The target is bacterial ribonuclease H.

Target sequence: MTDTQAGTTTQTQVVIYTDGACKGNPGPGGWGVLLAMGDTEKELFGGEPVTTNNRMEMTAVIEALAALKRPCRVTLYLDSEYVRKGITEWIHGWKARGWRTAAKAPVKNVDLWQRLDALVTSSGHKIDWRWVKGHNGDPGNERADALANQGVERALGRR

Starting minibinder sequence: QPFGMSMAERSPLYRRLKRQGLSPEEIRRRIRREAAEYRRRNNNPAGRAAFAAEAREFRETLR

Here is the predicted structure of the unmutated complex.
């Protein structure tokens, strides 16, 4: 008869907000993630005692995607020019050159870029990247920022 | 918290109202009102069952 129940509802849709924070460069940092599906939400956060803001922004995205154990359609909101440029511009050349810059130096933060690339290209996710300007009042962005700051506090030993 | 309108729904509403020119404070008030209305509509046996099924699917999606 009909198999209409298998239509567009077969792939799980998840909305994700990420943010990173760091006091100093380097210094104590944190990352925050809010994942939502329908009316359910999950919050993640963590911290590192000596890191950078760019590393925390990358870590938030990595942790968010790594939390998904099956392919999803993902809408991912983040405020990171560094991640944007890496994903949309730099990564193609890095991979072509075996993860070295045009000057043949090692790629900065290559450990995180390799993890992110694997999650983006090999996990089966369909990712809609939503590059947003800083704290613009969006409740999802605000919550991710709060979680990243909780991560900083954890790195400082305050939680 | 069930029926609070997740970010899958709140973020698009926020962005739409911002395009209409509402202030951030006005937008937050409107989102709270709509979330409360959504909760009232769905906090019944059928709505609770649907939320429970959704929460189970979410849990099975996460590590």

Every structure and binding outcome below is a computed prediction, not a laboratory measurement.

## Step 1

For binding to the target, is the R10S/E54M variant an upgrade or a downgrade?

Prediction: A large downgrade, with no reliable binding pose. In the binder's first helix, Ser10 removes a positive charge near target Arg143. In its third helix, methionine replaces Glu54, which lies against target Met37 and Gly38 and hydrogen-bonds to the Asp39 backbone. Both mutations remove a like-charge pairing, but that relief apparently cannot offset what is lost. The starting design remains the parent sequence.

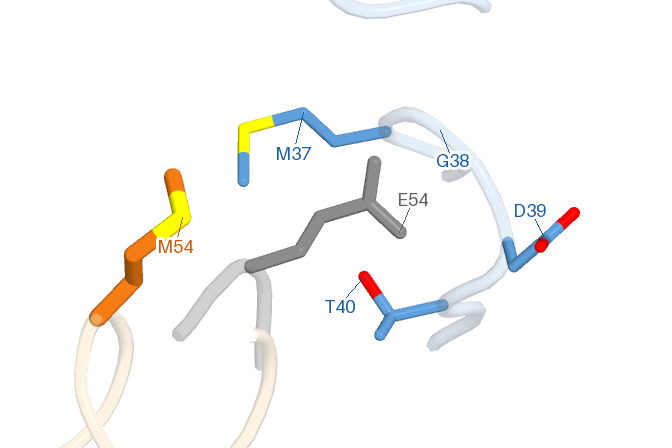
E54M overlaid on the parent pose, with the old side chain gray, the new one orange, and target Met37, Gly38, Asp39 and Thr40 blue. Throughout, dashed lines are the polar contacts of just the one model drawn; a bond that most other predictions lack is treated as absent in the text.

## Step 2

Would the F3V/F51Y variant bind the target less well than the parent sequence?

Prediction: No, about as well. Val3, in the binder's opening loop, grazes target Asp39 just as phenylalanine does. Tyr51 in the third helix keeps an aromatic ring against target Asp39 and Thr40, and its hydroxyl adds no hydrogen bond to the target. Neither mutation is kept.

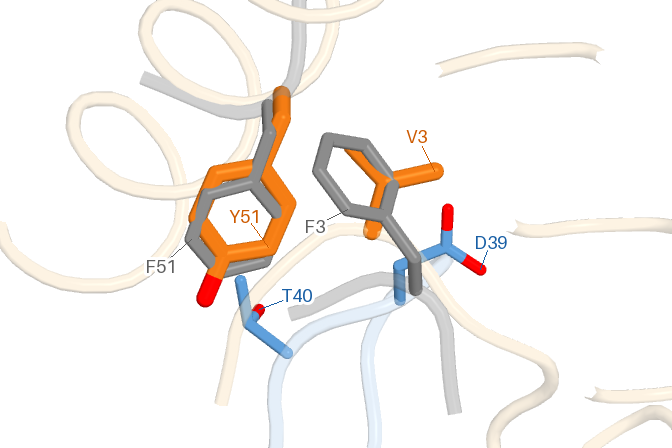
F51Y and F3V with target Asp39 and Thr40.

## Step 3

Is binding to the target diminished in the A8S/E54F variant?

Prediction: Yes, greatly diminished, and the variant is dropped without a convincing placement. Serine makes the binder's first helix more polar where Ala8 meets target Val15, while Phe54 puts a bulky ring where glutamate bonds to the target's Asp39 backbone. Either could be responsible.

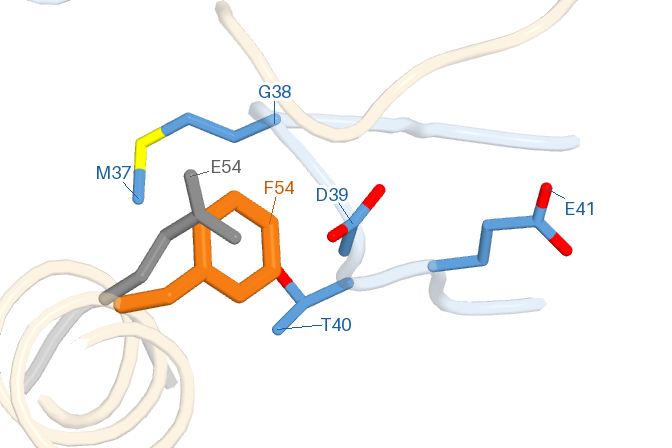
E54F overlaid on the parent pose, with target Met37 through Glu41.

## Step 4

In terms of binding, is Y14W/Q20R/R48K an improvement or a regression over the parent sequence?

Prediction: A severe regression, leaving the pose uncertain. In the binder's first helix, Tyr14 rests on the target's Gly137 to Pro139 loop and hydrogen-bonds to the Asn136 backbone. Tryptophan is larger and lacks the hydroxyl. Binder Gln20 and Arg48 have no lasting target contacts, but their mutations cannot be cleared of blame. The parent sequence stays.

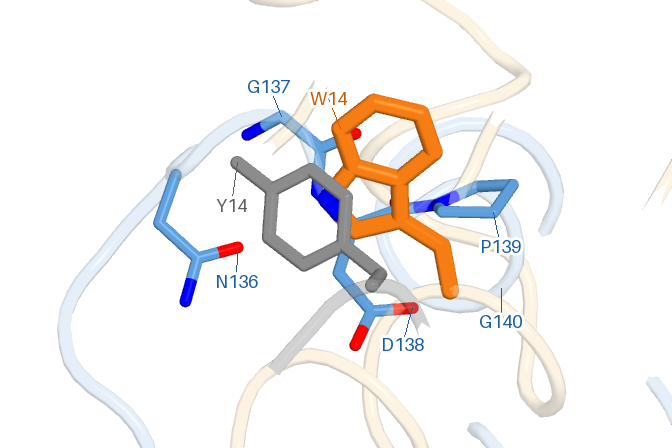
Y14W overlaid on the parent pose, with target Asn136 through Gly140.

## Step 5

Is it true that L62E/R63L would leave binding to the target unaffected?

Prediction: No, binding would drop sharply, and no dependable complex emerges. In the parent's tail, Leu62 touches target Lys42 and Ala67, while Arg63 bonds to the backbone of target Ala66 and Ala67. Charging the first position and removing the arginine from the second may unseat the tail. Both mutations are discarded.

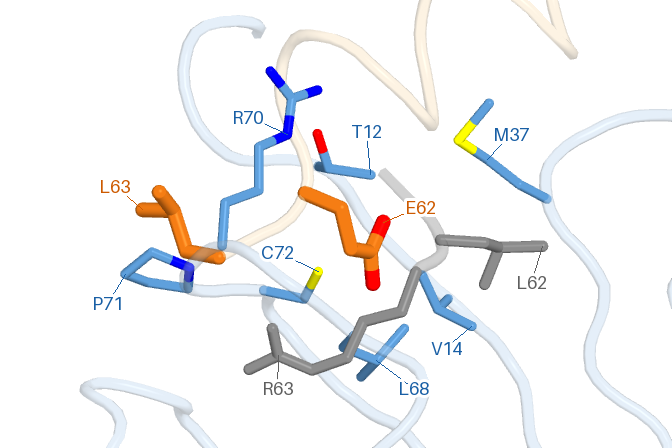
R63L and L62E overlaid on the parent pose, with target residues including Thr12, Met37, Leu68 and Arg70.

## Step 6

Could M7F/A8L/Y38T cost the binder some of its grip on the target?

Prediction: Yes, the grip loosens drastically, with no clear pose. Binder Met7 fits among target Tyr17, Leu34, Pro139 and Gly140, and enlarging both it and its neighbour Ala8 may crowd the site. In the binder's second helix, threonine is probably too short to reproduce Tyr38's hydrogen bond to target Asp39. Nothing carries forward.

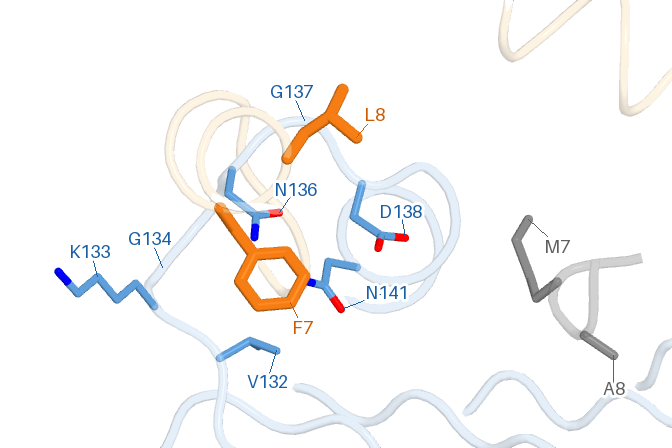
M7F and A8L overlaid on the parent pose, with target residues including Val132, Asn136 and Asp138.

## Step 7

Is the R10A/E54D/E60A variant an upgrade or a downgrade for binding?

Prediction: A downgrade, with the binder's placement in doubt. Asp54 keeps a negative charge near target Asp39 but has less reach for the backbone hydrogen bond. Binder Glu60 only brushes target Lys69. As in step 1, removing binder Arg10 accompanies a loss, though neither step isolates it. The parent sequence is unchanged.

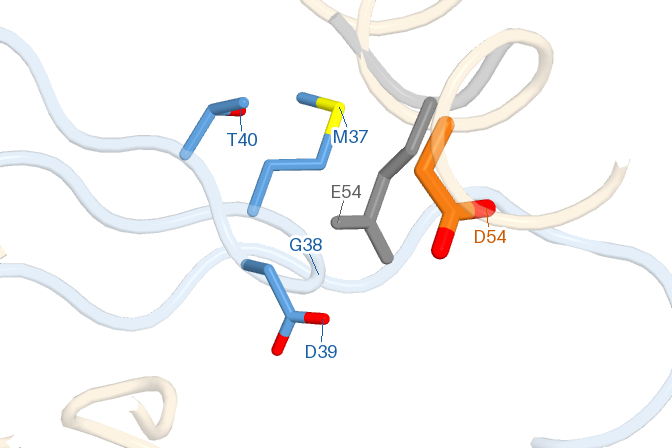
E54D with target Met37 through Thr40.

## Step 8

Would the G4L/L62V variant bind the target less well than the parent sequence?

Prediction: No, it would bind better. In the binder's tail, Val62 settles against target Leu35, whereas leucine meets Lys42 and Ala67. In the opening loop, Leu4 skims target Asp39, where glycine has no steady contact. Binder Ser6 also shifts, losing its hydrogen bond to target Gly38. The hydrophobic pairing with Leu35 is a plausible source of the gain, though a less flexible loop could contribute. This variant becomes the parent sequence.

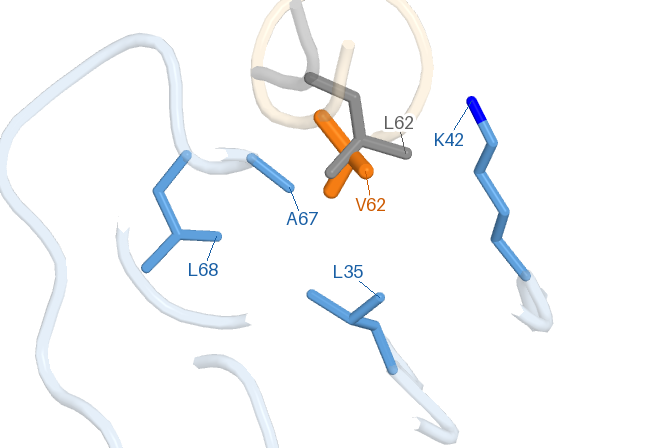
L62V with target Leu35, Lys42, Ala67 and Leu68.

## Step 9

Is binding to the target diminished in the Y14W/F51H/T61V variant?

Prediction: No, it is about the same. Binder Trp14 covers the same target loop as tyrosine, moving its hydrogen bond from the Asn136 backbone to that of Gly137, so tryptophan can fit here despite step 4. His51 stays against target Asp39. Val61, ending the binder's third helix, keeps the backbone-to-backbone bond with target Lys69, which needs no threonine hydroxyl. These mutations are not adopted.

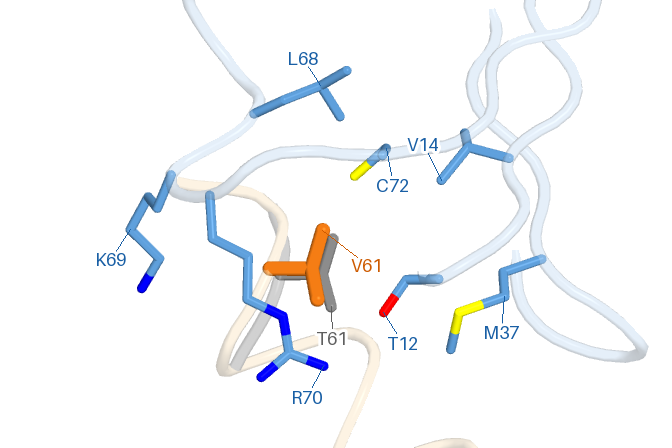
T61V with target residues including Thr12, Met37, Lys69 and Arg70.

## Step 10

For binding, is A8M/E54L/F58H an improvement or a regression over the parent sequence?

Prediction: A major regression, without a trustworthy pose. Phe58, in the binder's third helix, spreads across the target's strands at Leu35 to Met37 and Thr40 to Lys42, a surface that the smaller, more polar histidine probably suits poorly. Met8 also adds bulk by target Val15, and Leu54 gives up a hydrogen-bonding side chain, so the cause is unresolved. The variant is set aside.

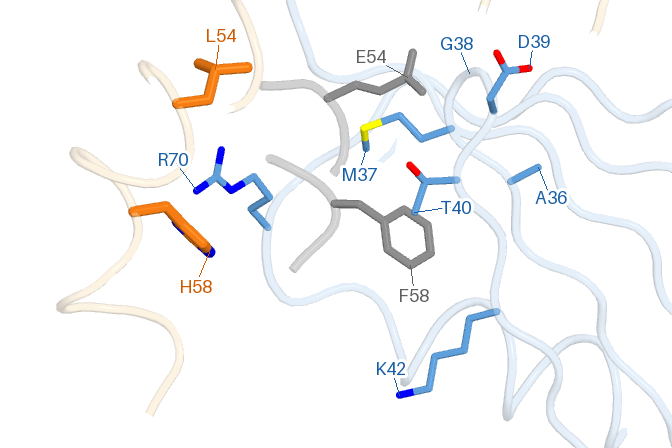
F58H and E54L overlaid on the parent pose, with target Ala36 through Thr40, Lys42 and Arg70.

## Step 11

Is it true that E54Q/E60G would leave binding to the target unaffected?

Prediction: Yes, essentially unaffected. Binder Gln54 keeps the hydrogen bond to the target's Asp39 backbone without the charge repulsion, but loses close contact with Met37 and Gly38. Gly60 gives up the salt bridge that this parent's Glu60 makes with target Arg70. Gains and losses may cancel, and the parent sequence stands.

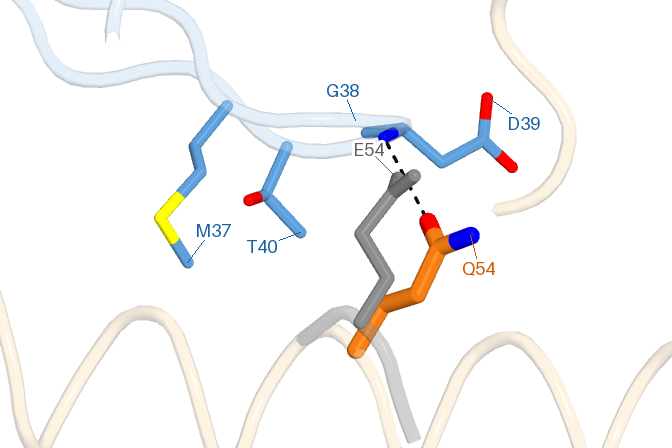
E54Q with target Met37 through Thr40.

## Step 12

Could F3N/E60Q/T61R cost the binder some of its grip?

Prediction: Yes, much of it, and the pose becomes unreliable. Binder Thr61 nestles against target Thr12 and Met37, where a long arginine could be cramped and repelled by target Arg70. Gln60 cannot form the salt bridge, though step 11 tolerates that loss, and binder Phe3 has little contact to lose. Suspicion therefore leans toward T61R. None of the three is kept.

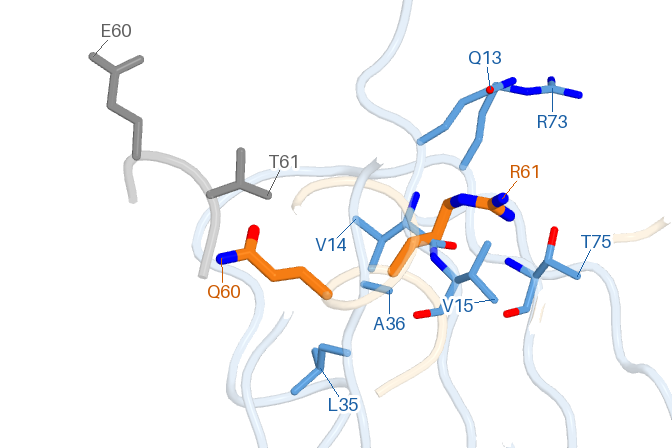
T61R and E60Q overlaid on the parent pose, with target residues including Val14, Leu35 and Arg73.

## Step 13

For binding to the target, is M7I/Y14W/R16E an upgrade or a downgrade?

Prediction: An upgrade. Binder Ile7 keeps methionine's contacts with target Tyr17, Leu34, Pro139 and Gly140, while its backbone hydrogen bond switches from target Tyr17 to Glu41. Trp14 lies along the target's Asn136 to Pro139 loop and bonds to the Gly137 backbone, and binder Ser6 regains its bond to target Gly38. Glu16, in the binder's first helix, makes no stable contact. A branched hydrophobe may suit the largely nonpolar site around position 7, but the credit belongs to the trio, which enters the parent sequence.

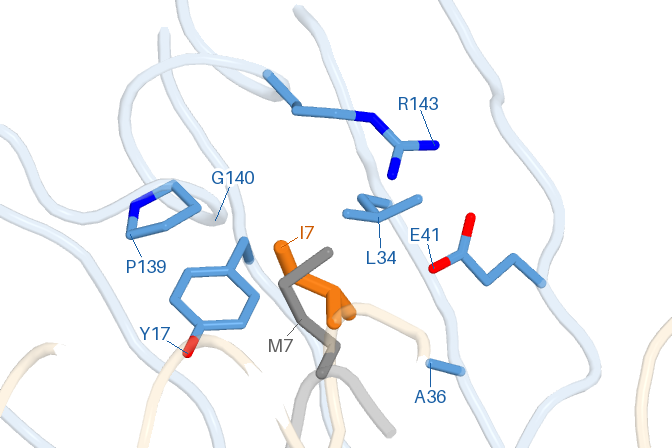
M7I with target residues including Tyr17, Leu34, Glu41 and Pro139.

## Step 14

Would the F3Y/S11N/F58V variant bind less well than the parent sequence?

Prediction: Yes, far less well, with no credible placement. Ser11, in the binder's first helix, hydrogen-bonds to target Tyr17, Asp138 and the Gly140 backbone, a network that the longer asparagine may disturb. Valine is unlikely to cover the strand surface beneath binder Phe58. Binder position 3 bonds to target Asp39 through its backbone, which tyrosine could in principle preserve. The variant is dropped.

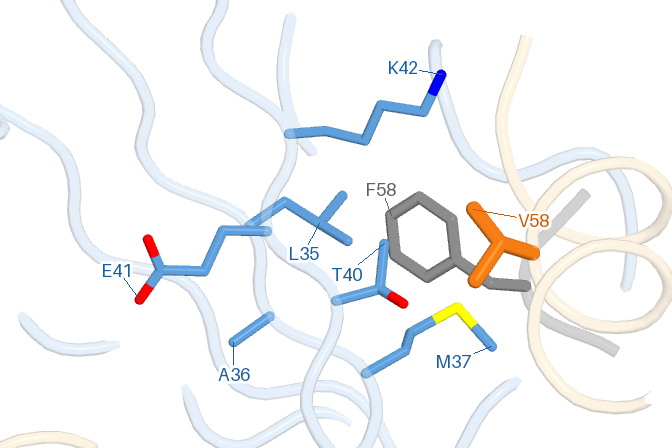
F58V with target Leu35 to Met37 and Thr40 to Lys42.

## Step 15

Is binding to the target diminished in the E9Q/F51H/E54L variant?

Prediction: No; it is enhanced. All three mutations surround target Asp39. Gln9, in the binder's first helix, sheds a repelling charge and rests against target Gly38 and Asp39. His51 hydrogen-bonds to that aspartate, which phenylalanine only touches. Leu54 loses the bond to its backbone but keeps contact with target Met37 and Gly38.

Removing two negative charges and adding a polar partner probably suits this acidic turn, though the contributions cannot be separated. The result also suggests that A8M or F58H drives the loss in step 10. This is the new parent sequence.

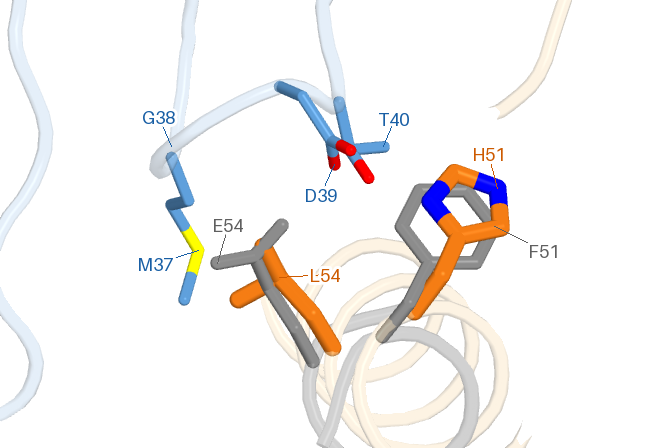
E54L and F51H with target Met37 through Thr40.

## Step 16

In terms of binding, is R15I/E57L an improvement or a regression?

Prediction: A regression. Arg15, in the binder's first helix, forms a salt bridge with target Asp138 and hydrogen bonds with Tyr17 and Tyr77. Isoleucine merely touches Tyr77 and Asp138. In the third helix, Leu57 stays by target Thr12 and Met37 but loses glutamate's hydrogen bond to Thr12. Nonpolar contact seems a poor substitute for these polar bonds, and the parent sequence is retained.

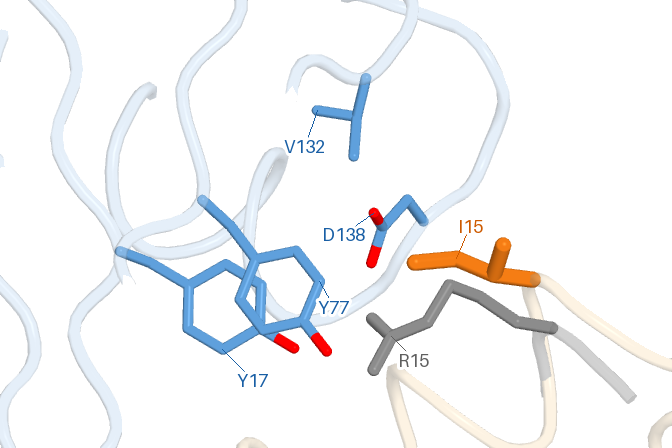
R15I with target Tyr17, Tyr77, Val132 and Asp138.

## Step 17

Is it true that E37A/T61V would leave binding unaffected?

Prediction: Yes, essentially unaffected. Binder position 37, in the second helix, has no persistent target contact either way. Val61 resembles threonine in shape and keeps both the contacts with target Thr12, Met37 and Arg70 and the backbone bond to Lys69. Neither mutation carries forward.

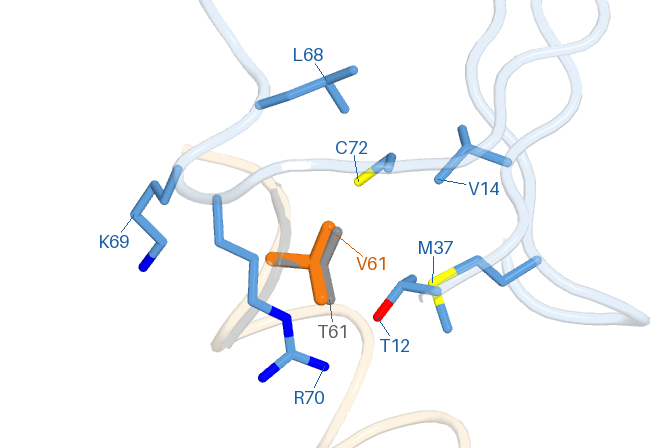
T61V with target residues including Thr12, Met37, Lys69 and Arg70.

## Step 18

Could P2S/L13R/T61V cost the binder some of its grip on the target?

Prediction: Yes, the grip loosens. Binder Val61 keeps its backbone bond but loses contact with target Arg70, and binder Tyr38 no longer lies closely against target Asp39. Neither position 2 in the opening loop nor position 13 in the first helix steadily touches the target. The contacts do not clearly explain the loss, which may be an indirect effect on the binder's shape. The parent sequence stays.

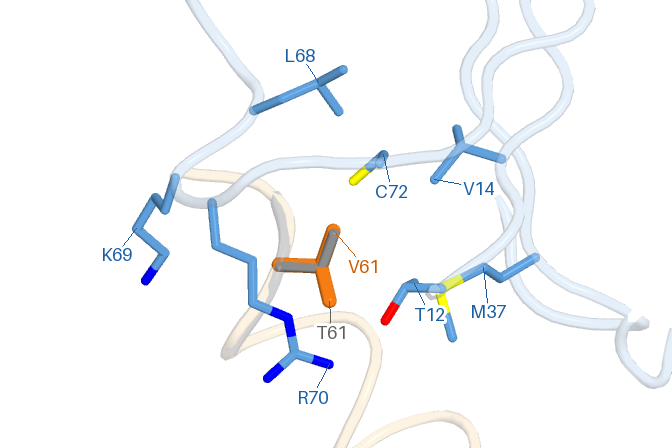
T61V shown with target Thr12, Met37 and Leu68 through Arg70.

## Step 19

For binding to the target, is A52R/T61V an upgrade or a downgrade?

Prediction: Neither; a sideways move, and it is not adopted. Arg52, in the binder's third helix, finds no lasting target partner, just like alanine. Binder Val61 makes the same contacts as in step 18, which points to P2S or L13R as the likelier cause of that decline.

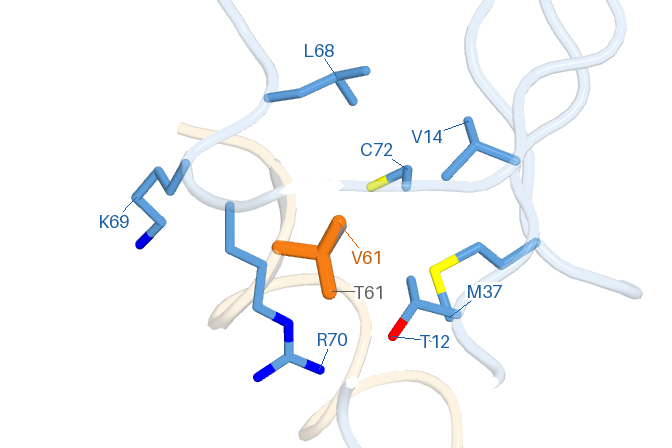
T61V with target residues including Val14, Met37, Lys69 and Cys72.

## What does this target want from a binder?

The best design comes from step 15 and carries G4L/M7I/E9Q/Y14W/R16E/F51H/E54L/L62V. It is predicted to bind far better than the start, with a confidently modelled interface.

Final sequence: QPFLMSIAQRSPLWRELKRQGLSPEEIRRRIRREAAEYRRRNNNPAGRAAHAALAREFRETVR

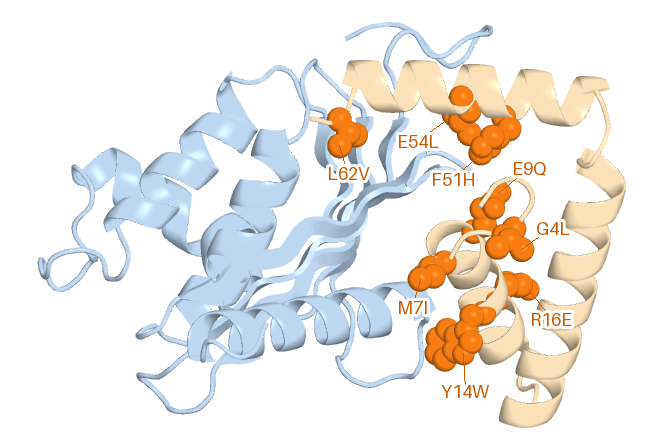
The whole final complex, with the target pale blue, the binder pale orange, and side chains that differ from the start as orange spheres.

In the binder's first helix, the predictions favor an aliphatic residue such as Ile7 against target Leu34 and Pro139, and a hydrogen-bonding aromatic such as Trp14 along the target's Asn136 to Pro139 loop. The binder's small Ser11 and positively charged Arg15 supply polar partners for target Tyr17 and Asp138.

Around target Asp39, they favor uncharged binder residues: Tyr38 and His51 for hydrogen bonds, Gln9 and Leu54 for packing. The target's strands are best matched by the broad ring of Phe58, with a compact Val62 on target Leu35. Binder Glu57 bonds to target Thr12, while threonine or valine at 61 and Arg63 pair their backbones with target Lys69 and Ala67, respectively.

The predictions argue against acidic side chains crowding target Asp39, a smaller residue at binder position 58, a bulky positive one at 61, an acidic one at 62, and hydrophobic replacements for Arg15 and Glu57. Variants that replace binder Ala8, Arg10, Ser11, Tyr38 or Arg63 also fare poorly. Because every step combines mutations, each of these single-position preferences remains an inference.